Editing a minibinder for a winged helix-turn-helix regulator

The target, a winged helix-turn-helix transcriptional regulator from Bacteroidota, or possibly one domain of it: MAMIMEIIGGKWKPCLIHNIWHGHRRPSELQRLNPKASRRVLYQQLQELEEHGIIERVVYPVLPPKVEYFLTELGNSLLPVISVMDEWGAQYLSNPSKQPLLSKEV

The starting binder, 87 residues long: SIPYSPKAVELILSILFELVSDIREARAFLRAARELGTGTPAEVEYARSFLRALKKMARLILKIAAKAKSPRLHYYRRKYRPVVLRH

Predicted starting complex, target first:
Amino acid sequence: MAMIMEIIGGKWKPCLIHNIWHGHRRPSELQRLNPKASRRVLYQQLQELEEHGIIERVVYPVLPPKVEYFLTELGNSLLPVISVMDEWGAQYLSNPSKQPLLSKEV
Amino acid sequence: SIPYSPKAVELILSILFELVSDIREARAFLRAARELGTGTPAEVEYARSFLRALKKMARLILKIAAKAKSPRLHYYRRKYRPVVLRH
């Protein structure tokens, strides 16, 4: 699970993917929706998603430059996988202690 | 069928391989719990919940691979489908 969490999981990547799916595609919009993430961390997460082919970045030829992010076909196909991971993680955190193999209840 | 880029193919395979590995580990833990009495009840329930989630995610990855044009994705889909679907 650790590698999957690094690639498509973690604190911000699922949120960013869902934000983009809901039509929030500009970096400023994504930052406003994720105020606890530093600007540097947010841009690093977006870059990683782009490098993995989950999102694509479009730069419009206007001044000032306009940037938008869109889900790729892979990004759209991975949404249900991310949802399963999030649902299980939420169930685990709300019920057991944070020691995953020693404390899970219910 | 979807002509995923080479980077997308590598990502899908990386996810599939990790899910298969985690499924095997969760099954091994649960087998030891049944046969040797290892693990607390809480640990056993955690492992069962984890295995259910892993199998659900893996089935979704197999569906992605089934829609792909890539012969490499189909090779590993066929190889690991039995592992994912068995009890």

The site is largely hydrophobic. The binder's first helix lies against the target's N-terminal residues, His52, Ile54 and Leu74, while its second follows the target from Ser77 to Tyr92. Every structure and outcome here is computed, not measured, and may be mistaken. Each step edits the running best and is compared with it.

Q: What happens when binder Glu18 goes to Gln and Arg59 to Lys?

A: The pair is expected to enhance affinity and becomes the running best. Gln18 gives up glutamate's hydrogen bonds to the target's N-terminal backbone but still touches Met3, while residue 59 has no steady contact either way. Binder Ile15 now meets target Ile7, and binder Lys67 forms a salt bridge with target Glu73, which may outweigh the loss.

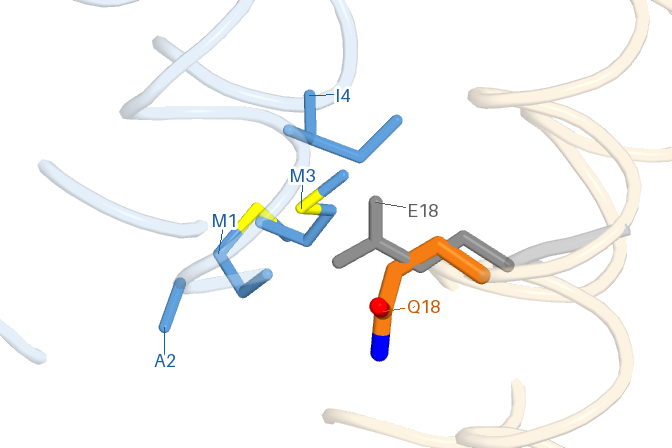
Glu18 to Gln beside target Met1 to Ile4, with the old side chain gray, the new one orange and the target blue. Dashes in these pictures mark polar contacts in a single prediction; the text follows the consensus of the predictions, so the two can differ.

Q: What about Leu11 to Ile, Ala47 to Gly, Phe50 to Leu and Lys56 to Glu?

A: Expected affinity hardly moves, so the running best stays. Ile11 trades target Ile54 for Leu74, Leu50 keeps target Trp88, and Glu56 still rests on target Val84. Similar hydrophobic side chains seem able to stand in at 11 and 50.

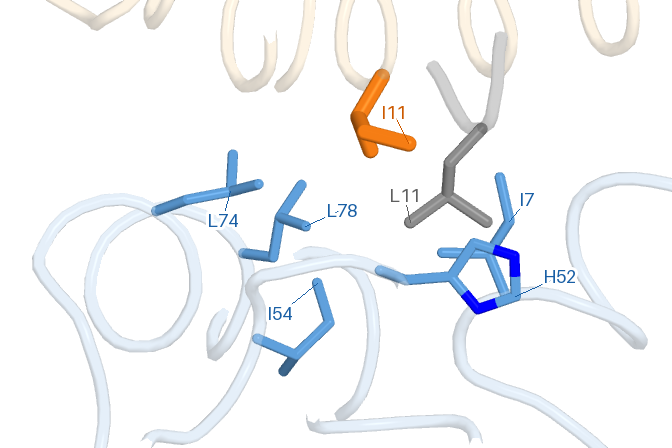
Leu11 to Ile among target Ile7, His52, Ile54 and Leu74.

Q: How does the binder fare with Lys7 to Tyr, Leu11 to Gly, Glu43 to Asp and Ala47 to Val?

A: These edits are expected to reduce affinity sharply and are dropped. Glycine has no side chain to replace leucine against target Ile7, His52 and Ile54. That gap is the likeliest cause, since the other positions only graze the target.

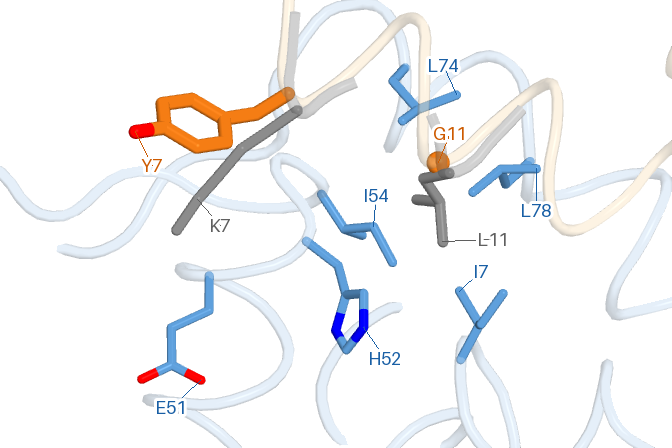
Leu11 to Gly and Lys7 to Tyr near target Ile7, Glu51, His52 and Ile54.

Q: What comes of Pro3 to Asp with Arg81 to Leu?

A: No real change in affinity is expected, and neither edit is kept. Both positions lack steady target contact, before and after.

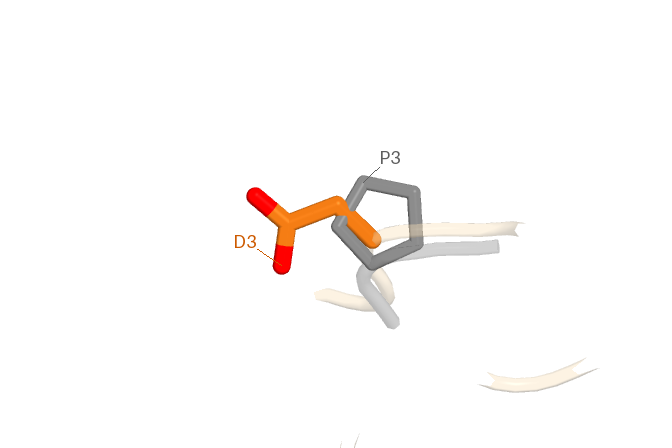
Pro3 to Asp, with no target residue close enough to draw.

Q: And Leu11 to Phe with Asp22 to Glu?

A: This step is expected to enhance affinity, giving a new running best. Phe11 keeps target His52 and Ile54 and reaches Ile8 in place of Ile7, so the larger ring may fill this hydrophobic patch better. Glu22 exchanges a hydrogen bond to the target's Met1 backbone for contact with Met3, and may contribute too.

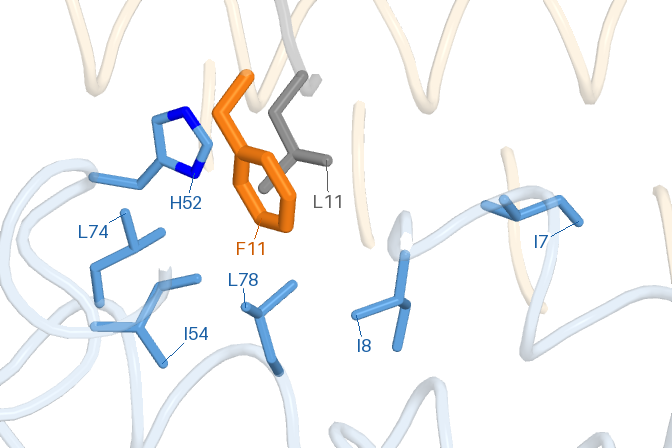
Leu11 to Phe among target Ile7, Ile8, His52 and Ile54.

Q: What follows from Pro3 to Glu, Glu22 to Asp, Ala42 to Glu and Phe50 to Glu?

A: Affinity is expected to stay level, and the running best stands. Asp22 and Glu50 both hydrogen-bond to the backbone of target Met1, and Glu50 still lies against target Trp88. Those bonds may compensate for the missing ring.

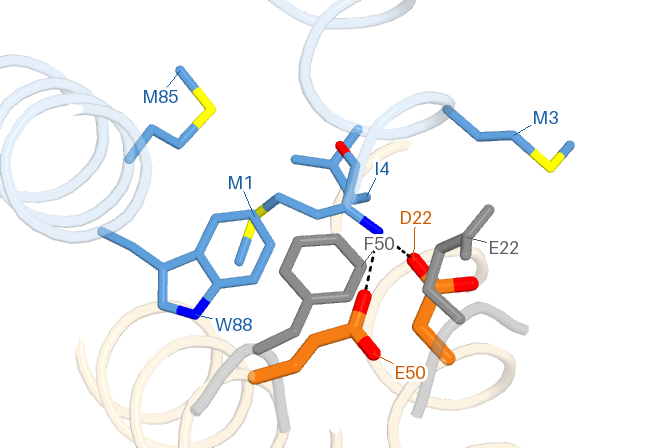
Phe50 to Glu and Glu22 to Asp near target Met1, Met3 and Trp88.

Q: What do Phe11 to Leu, Glu22 to Asp, Tyr46 to Phe and Ala65 to Met do?

A: They are expected to reduce affinity and are discarded. Leu11 returns from target Ile8 to Ile7, and Asp22 has no steady partner. Phe46 retains target Trp88 and Tyr92, so undoing the earlier edits at 11 and 22 seems the more probable cause.

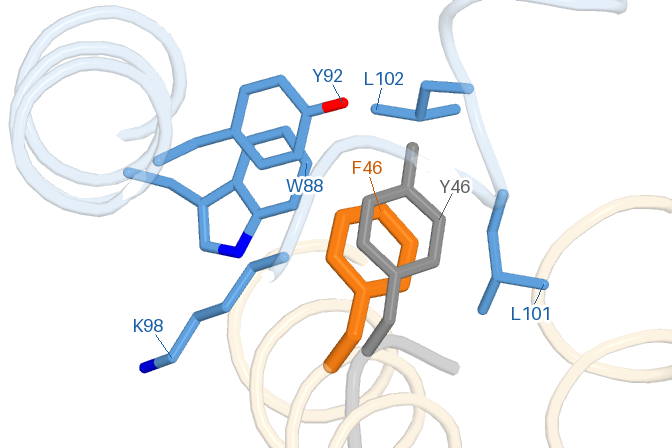
Tyr46 to Phe beside target Trp88, Tyr92 and Leu101.

Q: How about Phe11 to Met, Ser14 to Gln, Ala53 to Ser and Leu60 to Arg?

A: The set is expected to reduce affinity greatly and is left behind. Met11 loses target Ile8, and Arg60 loses target Pro80 while bonding to the Ser77 backbone. Ser53 hydrogen-bonds to target Trp88, but binder Ser49 stops doing so. Polar groups may be costly on this greasy surface, though no single edit can be blamed.

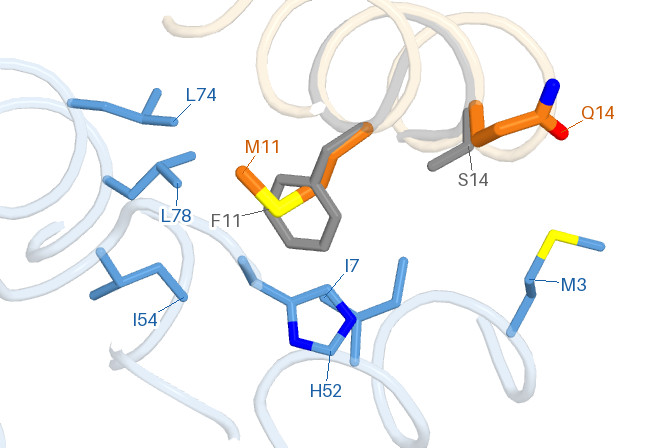
Phe11 to Met and Ser14 to Gln near target Ile7, His52 and Ile54, with the old binder laid onto the new pose.

Q: What is the effect of Ala8 to Ser and Tyr80 to Leu?

A: Expected affinity is essentially unchanged, so neither is carried forward. The Ser8 hydroxyl bonds to the backbone of target His52, with no evident benefit. Residue 80 stays off the interface.

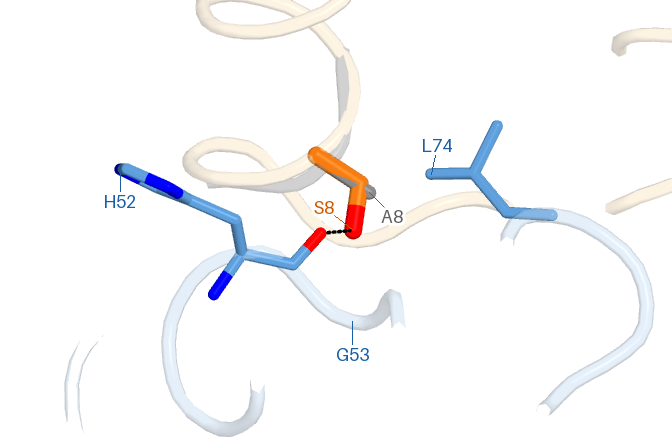
Ala8 to Ser beside target His52, Gly53 and Leu74.

Q: Where do Lys7 to Tyr, Gln18 to His, Glu43 to Gln and Phe50 to Ile lead?

A: They should leave affinity about the same, and the running best holds. Ile50 covers target Met3 and Trp88 as phenylalanine did. His18 lets go of target Ile7, and Tyr7 and Gln43 only brush the target, suggesting that these positions are forgiving.

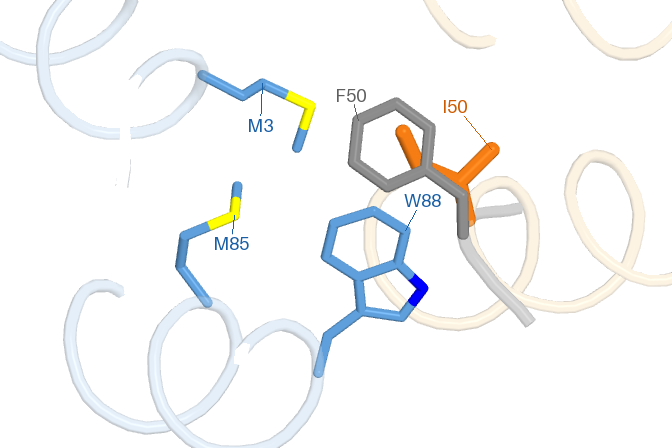
Phe50 to Ile beside target Met3, Met85 and Trp88.

Q: What if Glu43 goes to Lys and Met57 to Arg?

A: The pair is expected to reduce affinity steeply and is set aside. Arg57 puts a charge against target Val81 and Val84 and loses Met85, probably a poor exchange in such a nonpolar spot. The binder shifts, and Lys43 reaches the target's C-terminal tail.

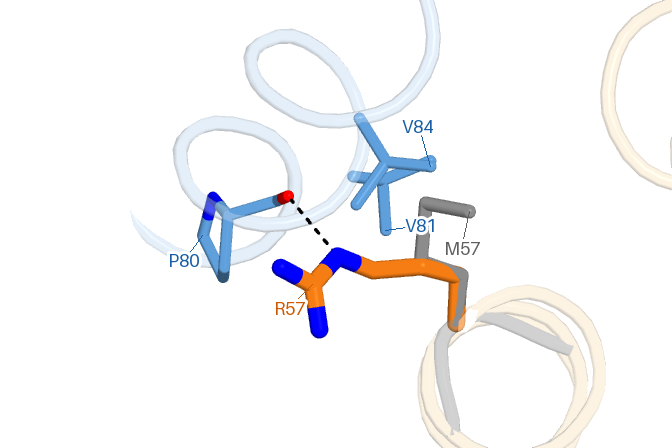
Met57 to Arg near target Pro80, Val81 and Val84, with the old binder laid onto the new pose.

Q: What about Lys63 to Glu with Ala65 to Met?

A: Little difference in affinity is expected, and the running best remains. Neither position steadily touches the target, which may be why even a charge reversal passes unnoticed.

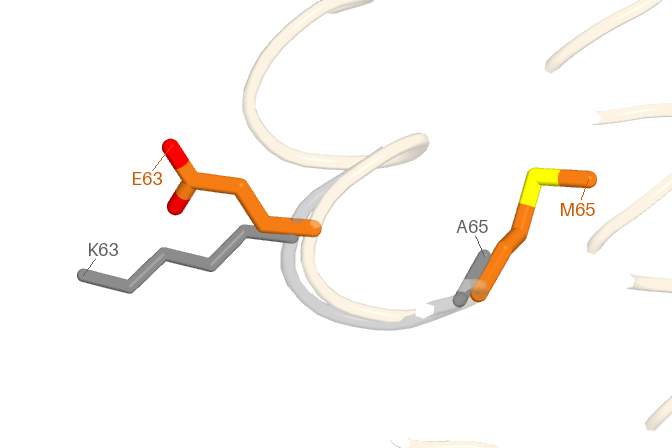
Lys63 to Glu and Ala65 to Met, with no target residue near enough to show.

Q: How do Lys7 to Arg, Glu45 to Asp, Lys56 to Arg and Ile64 to Met fare?

A: Together they are expected to reduce affinity, so they are dropped. Arg56 gains a salt bridge with target Glu87, but Met64 loses target Leu74 and Arg7 loosens from target Glu51. The lost packing may matter more than an exposed ion pair.

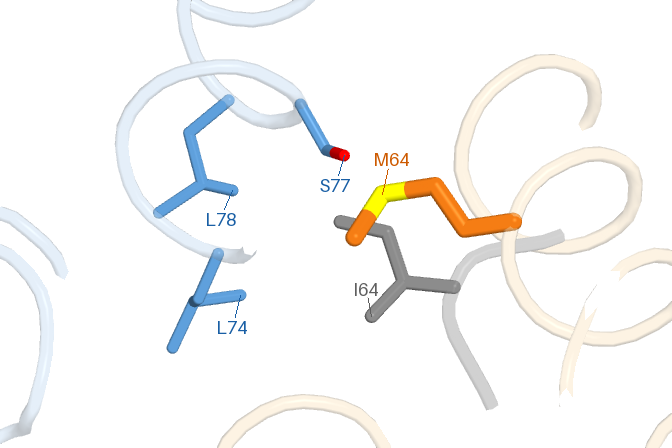
Ile64 to Met near target Leu74, Ser77 and Leu78.

Q: What happens with Ala8 to Ser and Leu54 to Thr?

A: Affinity is expected to hold steady, and the edits are not kept. Ser8 again bonds to the target's His52 backbone, while Thr54, like the leucine, finds no lasting partner.

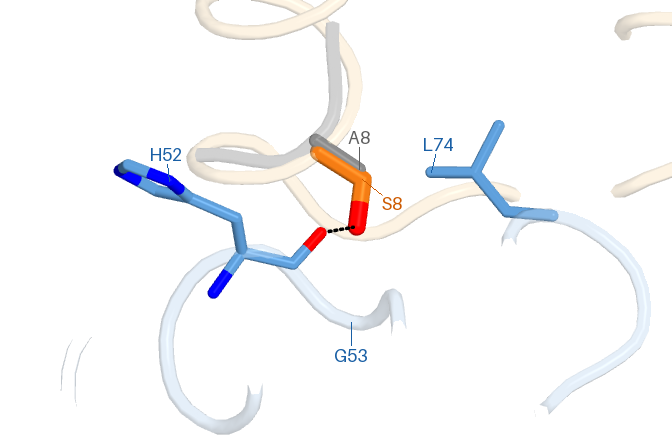
Ala8 to Ser near target His52, Gly53 and Leu74.

Q: And Phe11 to Leu, Glu22 to Asp, Phe50 to Glu and Lys55 to Arg?

A: This combination is expected to reduce affinity and is discarded. Leu11 again misses target Ile8, and Asp22 and Glu50 make no hydrogen bonds to target Met1. Those two acids were tolerated alongside Phe11, which points to the ring's value without proving it.

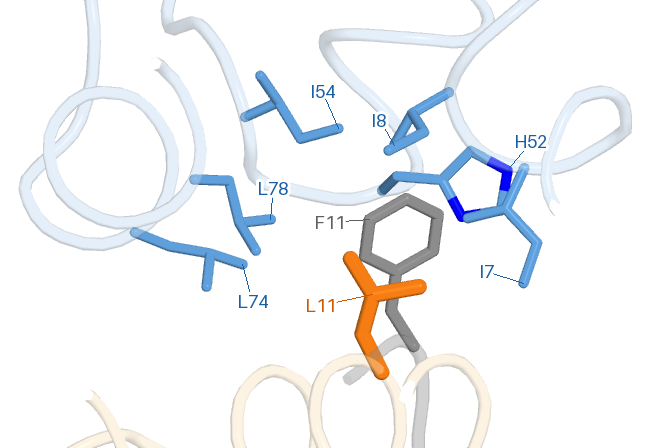
Phe11 to Leu among target Ile7, Ile8, His52 and Ile54.

Q: What results from Gln18 to Glu, Glu22 to Lys, Glu35 to Arg and Tyr46 to Phe?

A: The expected affinity is much as before, leaving the running best in place. Lys22 forms a salt bridge with target Glu6, but Glu18 brings a like charge close to it, so the effects may cancel. Phe46 keeps target Trp88 and Tyr92 without needing a hydroxyl.

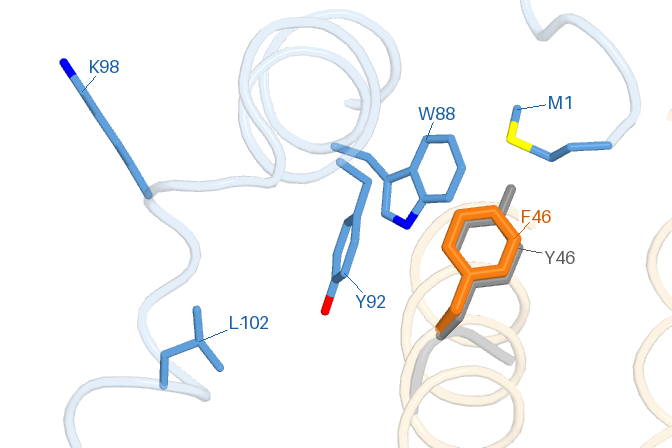
Tyr46 to Phe near target Met1, Trp88 and Tyr92.

Q: What do Ala8 to Ser, Glu22 to Gly, Leu54 to Thr and Ala65 to Met do?

A: They are expected to enhance affinity and become the running best. Gly22 releases target Met3, binder Thr54 and Met57 now meet target Ile4, and binder Phe11 reaches target Leu78. Ser8 makes its usual backbone bond. The other three edits have each appeared in neutral steps, so glycine may let the target's N-terminus settle differently, but it is never tested alone.

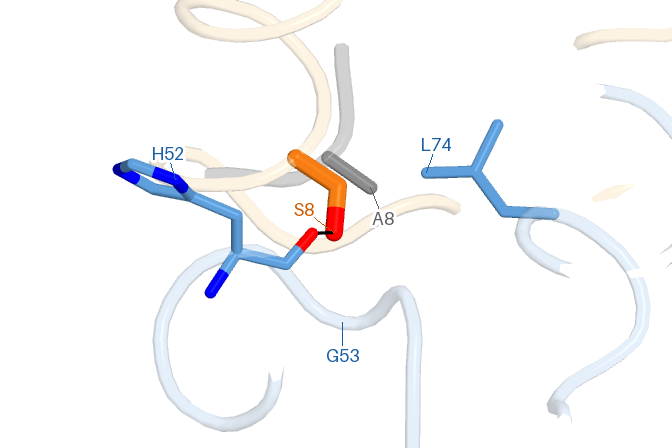
Ala8 to Ser alongside target His52, Gly53 and Leu74.

Q: What about Ile12 to Met, Phe29 to Leu, Tyr46 to Ser and Met57 to Phe?

A: These are expected to reduce affinity drastically and are dropped. The complex can no longer be placed reliably, so the new contacts are unknown. All the replaced residues touched the target: Ile12 at Leu74, Phe29 at Met1, Tyr46 at Trp88 and Tyr92, and Met57 at Ile4, Val81 and Val84. Any of these edits could be responsible.

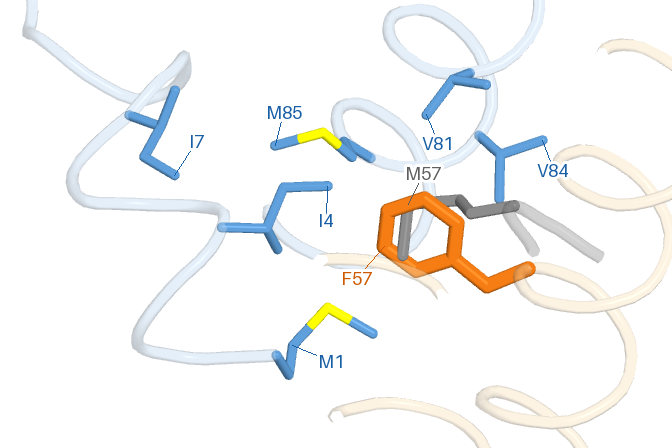
Met57 to Phe near target Ile4, Val81, Val84 and Met85.

Q: What comes of Glu25 to Asp with Ser49 to Met?

A: No appreciable change in affinity is expected, so the running best stays. Met49 still touches target Tyr92 but cannot keep serine's hydrogen bond to target Trp88, which therefore looks dispensable. Residue 25 remains out of contact.

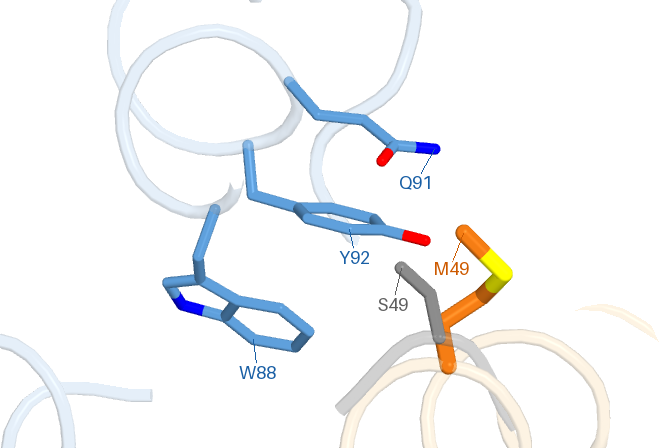
Ser49 to Met beside target Trp88, Gln91 and Tyr92.

The overall best carries Ser8, Phe11, Gln18, Gly22, Thr54, Lys59 and Met65. It is expected to bind far more tightly than the start, and its modelled interface is confident.

Its sequence: SIPYSPKSVEFILSILFQLVSGIREARAFLRAARELGTGTPAEVEYARSFLRATKKMAKLILKIMAKAKSPRLHYYRRKYRPVVLRH

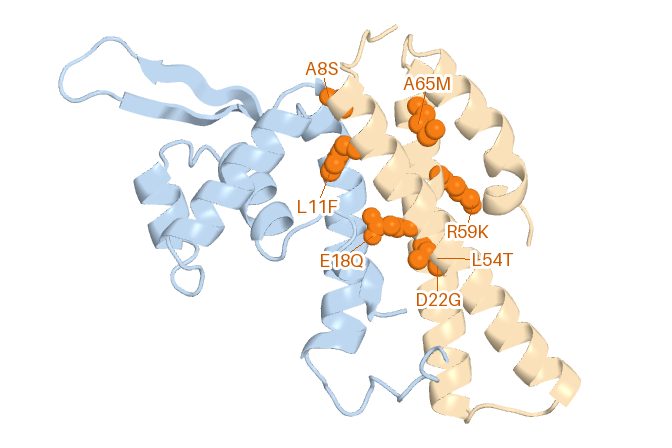
The final complex, with the target pale blue, the binder pale orange and the side chains that differ from the start as orange spheres.

For this target, the predictions favor hydrophobic packing from both binder helices. On the first, position 11 does best with phenylalanine, against target Ile8, His52, Ile54 and Leu78, while Ile12 and Ile15 cover target Leu74 and Ile7. On the second, they favor an aromatic at 46 against target Trp88 and Tyr92, and a flexible, nonpolar methionine at 57 against target Ile4, Val81 and Val84. Ala53, Leu60 and Ile64 complete that strip, and position 50 is more tolerant.

Near the target's N-terminus, the favored design has uncharged Gln18 and Gly22, and extra hydrogen bonds or salt bridges bring no dependable predicted gain. The predictions argue against emptying position 11, placing arginine at 57 or 60, and replacing several packing residues at once, though each warning comes from edits made in combination.